Researcher: The target is the carrier domain of tyrocidine synthase 3 from Brevibacillus parabrevis: APRSVWEARLAQVWEQVLNVPQVGALDDFFALGGHSLRAMRVLSSMHNEYQVDIPLRILFEKPTIQELAAFIEETA

The starting nanobody, numbered sequentially rather than by an antibody scheme, is: EVQLVESGGGVVQPGRSLRLSCAASGFTFSSYFMHWVRQAPGKGLEWIGNIGEDGYLIYNPSLKSLVTISRDDSTNTLYLQMNSLRAEDTAIYYCARSDDFSFNIERLLRAMDYWGKGTLVTVSS

A model of the two together, with the target as the first chain:
């Protein structure tokens, strides 16, 4: 079960951007096939769908769903 | 030394098009986000858009229909194509680089560590 709404939302965006089923909270974006273009698509989707602005550096520093959701909750 | 030199500015009649260039040197051009930012007389900075290392383009939504950004990594040159120019497009146009991106414009402007001196565009009949 998702620990927060943001973990669920991020997982859905990652599944769509990365074309993978069922992203776990501890999966690493880059290990799942993420790269700079796909990272920009995630940032754009989060901005457009949820009005959340994630700096690109944060995705590189915190590349798991759990870490990224925590960043969003801390700065939202 | 990092250098960004804009060119192509000048006086242009309303309705015309203009292409600006930004020549980059002193860094690995292909590894940075490159941005265009403008400042109209008496106004604050207005971000126009950027292009990332992979060619990913993001524009200010209010300017998206008027501008096209491109980059040529073989000549280390950033371009801004502006169409259907209006008097309110009169401004100093700057190029800048960043190694980060954010949709928060204030944060994005602070991430731009090197700026050119700017090129003046005057739209006047």

How does it sit?

Modeller: All structures and outcomes here are computed, not measured. In CDR3, Asp100 forms a salt bridge with target Arg57, Phe101 makes a backbone hydrogen bond with target Leu56, and Phe103 lies against a target helix. Phe33 in CDR1 and Tyr56 in CDR2 both rest on target Met40.

Researcher: What does D54E do in CDR2, where Asp54 hydrogen-bonds to target Ser36?

Modeller: The modelled interface improves, making this the running best. Glu54 only grazes target Leu37, but binder Glu53 takes over the bond to Ser36, and binder Tyr56 reaches target Arg41. The longer side chain may let its neighbours settle differently.

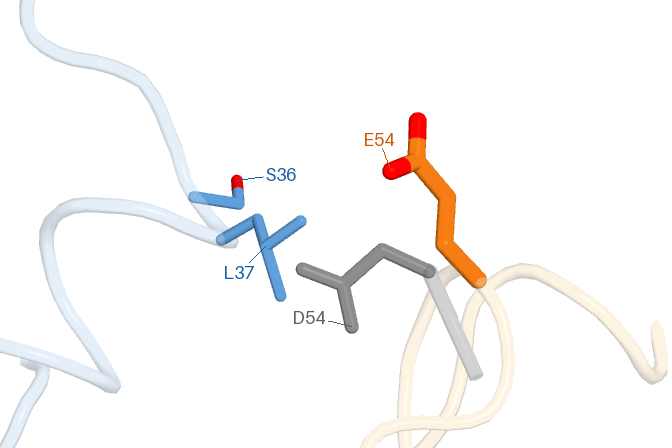
D54E beside target Ser36 and Leu37, with the old side chain gray, the new one orange and target residues blue. The close-ups each come from a single predicted structure, whose polar contacts are dashed; a bond that most other predictions lack is treated as absent in the text.

Researcher: How about G55N, S102T and A111L? Of these, only Ser102 touches the target, hydrogen-bonding to Asp53 and resting on Pro55.

Modeller: There is little net change, and none is kept. Thr102 retains Pro55 without the hydrogen bond, while Asn55 and Leu111 make no lasting contact. Gains elsewhere, including a salt bridge from binder Asp99 to target Arg57, may offset losses such as binder Tyr56's bond to target Ser44.

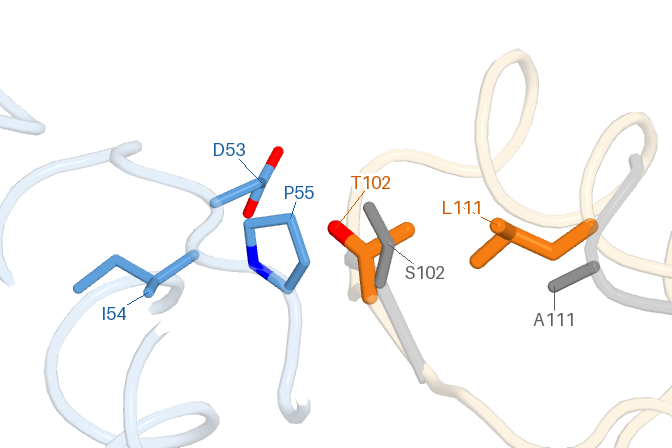
S102T and A111L, with target Asp53, Ile54 and Pro55.

Researcher: And S102T with I58V and R107A? Ile58 brushes target Met40 and Ser44, while Arg107 salt-bridges target Asp53 and leans on Pro55.

Modeller: Together they improve the modelled interface, and all three carry forward. Val58 grazes Met40, Thr102 holds Pro55, and Ala107 loses both arginine contacts, while binder Asn104 meets target Asp53. That salt bridge seems dispensable, but no single replacement can take the credit.

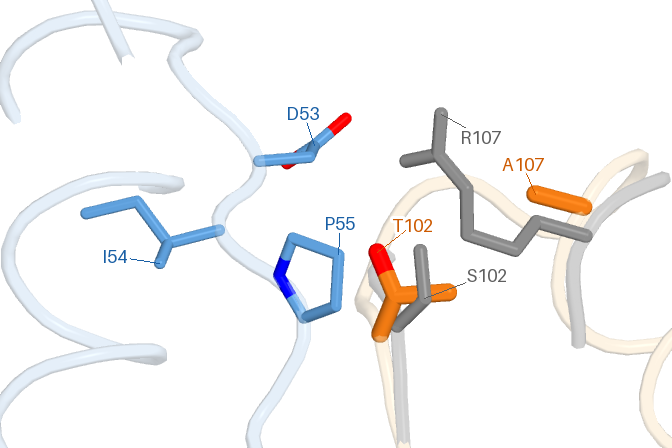
S102T and R107A, with target Asp53, Ile54 and Pro55.

Researcher: What of E54V, Y56T and D100Y? Glu54 touches target Leu37, and Tyr56 covers Leu37 and Met40. Asp100 pairs with target Arg57 and hydrogen-bonds to the backbone there and at Leu56.

Modeller: The modelled interface deteriorates sharply, so the running best stands. No reliable pose emerges. Losing the aspartate's polar network is a plausible cause, though this design cannot separate the replacements.

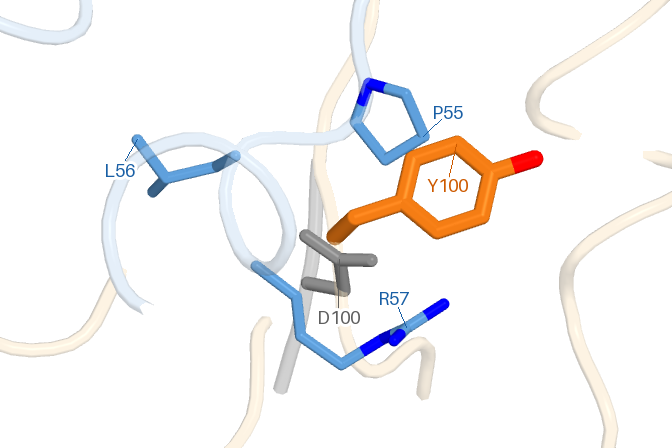
D100Y, with target Pro55, Leu56 and Arg57.

Researcher: What about G55N alone? Gly55 has no stable contact with the target.

Modeller: A slight improvement in the modelled interface brings it into the running best. Asn55 also stays off the target, but binder Glu53 regains its bond to target Ser36, lost in the previous running best. The effect may be indirect, through the shape of CDR2.

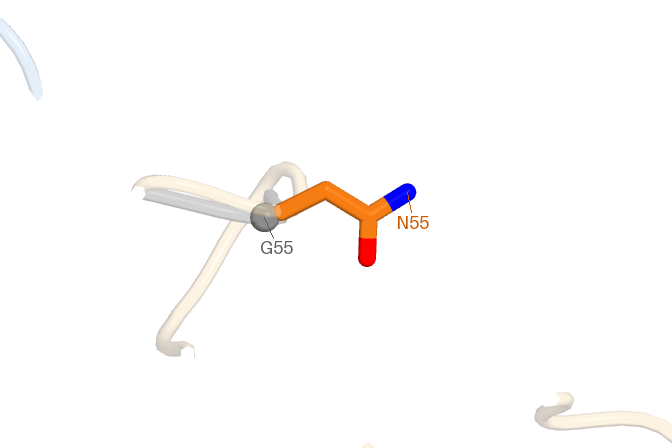
G55N, with no target residue close enough to draw.

Researcher: Take D100V, F103N and N104H. Asp100 holds target Leu56 and Arg57, Phe103 covers target Leu43, Ser44 and His47, and Asn104 meets target Asp53.

Modeller: These make the modelled interface deteriorate greatly and are dropped. The binder cannot be placed with confidence. Removing a charged anchor and an aromatic ring together probably leaves CDR3 little grip, although their shares are unknown.

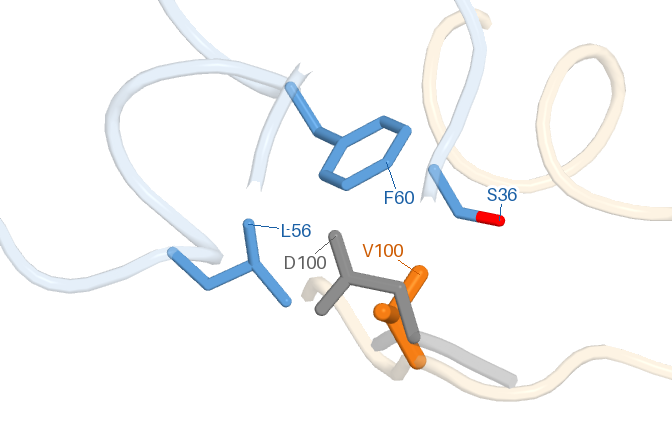
D100V, with the old binder laid onto the new pose, and target Ser36, Leu56 and Phe60.

Researcher: What follows from V58I, D99Q and R110S? Val58 grazes target Met40, and the other two lack persistent contacts.

Modeller: The modelled interface holds level, and the running best stays. Ile58 grazes Met40 too, Gln99 and Ser110 remain unengaged, and binder Thr102 slips off target Pro55. These three positions appear peripheral.

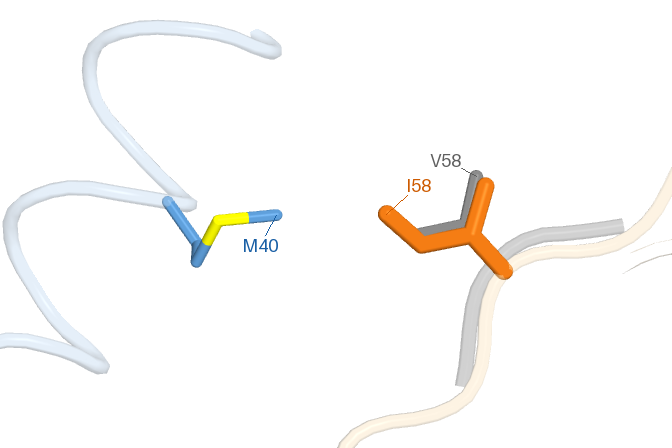
V58I beside target Met40.

Researcher: And Y56L, V58G and F103Y? Tyr56 lies on target Leu37 and Met40, Val58 skims Met40, and Phe103 sits against target Leu43, Ser44 and His47.

Modeller: A large deterioration of the modelled interface rules this design out. Leu56 keeps the tyrosine's partners and Tyr103 adds Met40, but Gly58 loses touch. Binder Phe33, Glu53 and Thr102 also let go of target Met40, Ser36 and Pro55, respectively. That suggests a wider disturbance, traceable to no single replacement.

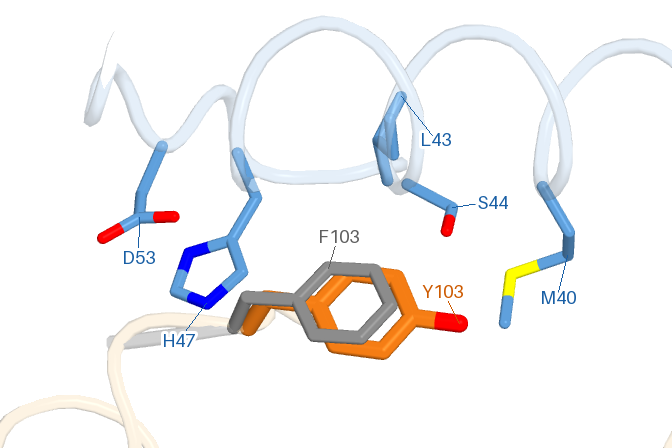
F103Y, with target Met40, Leu43, Ser44, His47 and Asp53.

Researcher: Ala107 has no regular target partner. What does A107E do?

Modeller: It leaves the modelled interface much the same and is not adopted. Glu107 just reaches target Pro55, and binder Tyr56 picks up target Arg41. Position 107 probably lies at the rim, where water can accommodate a charge.

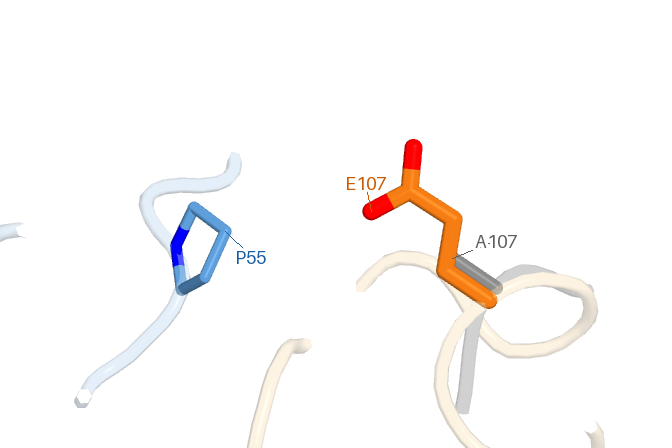
A107E beside target Pro55.

Researcher: How does D100Y fare alone, replacing the aspartate that engages target Leu56 and Arg57?

Modeller: The modelled interface deteriorates severely, so Asp100 stays. Again there is no dependable pose, this time from one replacement. A bulky, neutral ring presumably cannot mimic a compact carboxylate that accepts backbone hydrogen bonds while pairing with arginine.

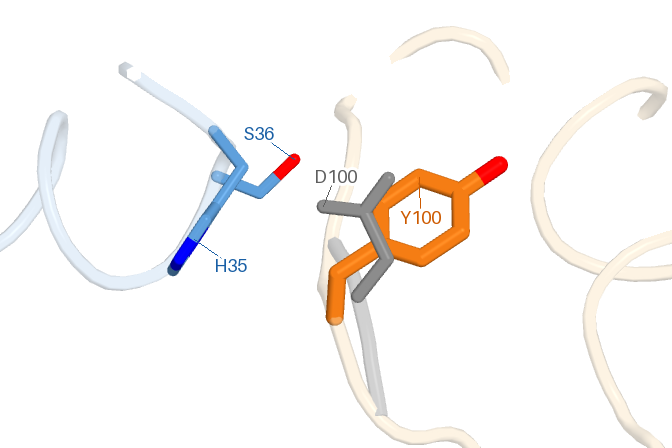
D100Y, with the old binder laid onto the new pose, and target His35 and Ser36.

Researcher: Thr102 rests on target Pro55. What happens with T102I?

Modeller: Here the modelled interface deteriorates steeply, and threonine is retained. Ile102 touches more of the target loop, spanning Asp53, Ile54 and Pro55. Other contacts form too, but binder Phe33, Glu53 and Tyr56 lose target Met40, Ser36 and Leu37, respectively. The larger, nonpolar side chain may lever the binder out of position.

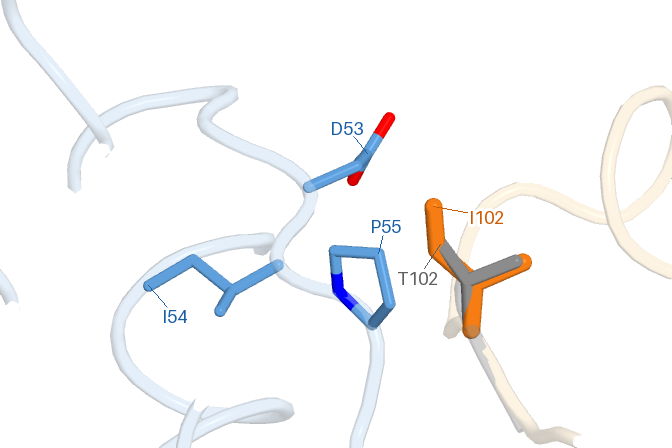
T102I, with target Asp53, Ile54 and Pro55.

Researcher: And F101M? Phe101 lies against target Met40 and bonds backbone to backbone with target Leu56.

Modeller: With methionine the modelled interface deteriorates, so Phe101 remains. Met101 preserves both interactions and adds packing against Leu56, so the contacts do not explain the result. A rigid ring may simply fit better than a flexible chain.

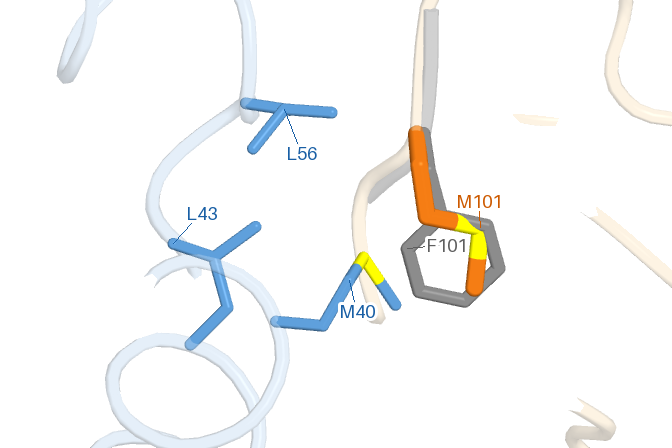
F101M, with target Met40, Leu43 and Leu56.

Researcher: What about E54M, where Glu54 now lightly touches target Leu37?

Modeller: The modelled interface deteriorates, and Glu54 is kept. Met54 skims target Ser36, binder Glu53 loses its bond there, and binder Phe33 and Thr102 leave target Met40 and Pro55. With glutamate ahead of both aspartate and methionine, length and charge may matter together.

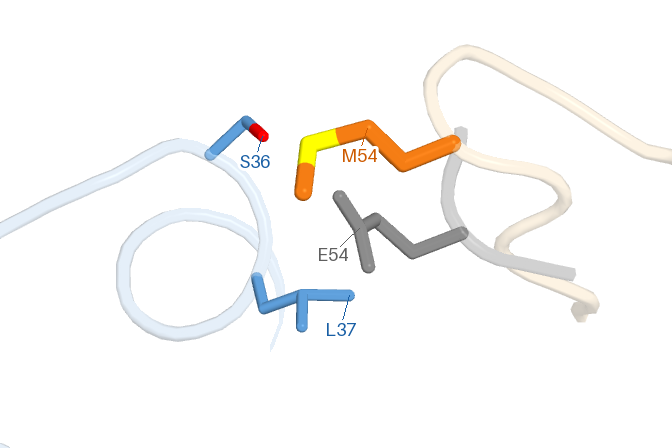
E54M beside target Ser36 and Leu37.

Researcher: How does T102N compare, replacing the threonine on target Pro55?

Modeller: The modelled interface is essentially unchanged, and Thr102 stays. Asn102 only brushes target Asp53, Ile54 and Pro55. Taken with serine, threonine and isoleucine, this suggests the site suits small polar side chains.

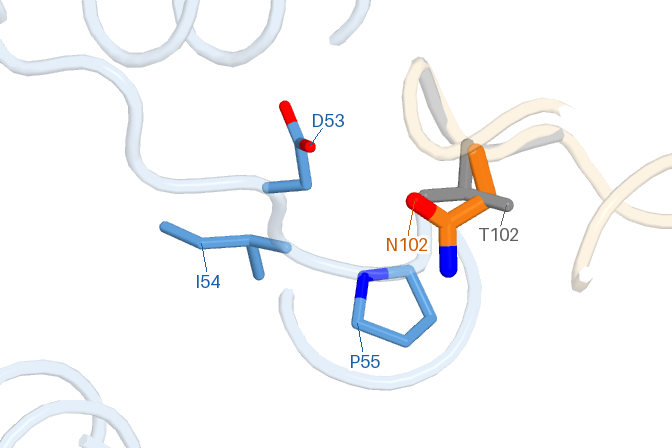
T102N, with target Asp53, Ile54 and Pro55.

Researcher: Which design is best overall?

Modeller: The one carrying D54E, G55N, I58V, S102T and R107A: EVQLVESGGGVVQPGRSLRLSCAASGFTFSSYFMHWVRQAPGKGLEWIGNIGEENYLVYNPSLKSLVTISRDDSTNTLYLQMNSLRAEDTAIYYCARSDDFTFNIEALLRAMDYWGKGTLVTVSS

Its modelled interface improves greatly on the start and is predicted with moderate confidence.

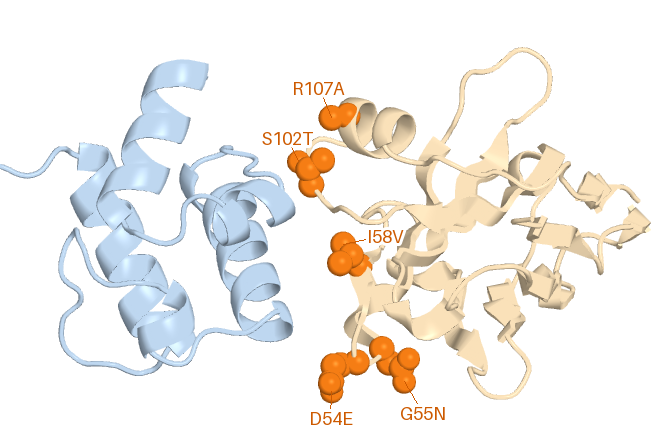
The whole final complex, with the target pale blue, the binder pale orange and side chains that differ from the start as orange spheres.

Researcher: What does this target want from a binder?

Modeller: The predictions favor aspartate at binder position 100, against target Arg57 and the adjoining backbone, and phenylalanine at 101, on target Met40. Binder aromatics Phe33, Tyr56 and Phe103 cover the helical surface, though no design isolates their contributions. In CDR2 the preference is for Glu54 and, slightly, Asn55, with Glu53 bonding to target Ser36. Position 102 is best kept small and polar beside target Pro55. The predictions argue against tyrosine at 100, isoleucine at 102 and methionine at 54 or 101, even where a replacement adds contacts.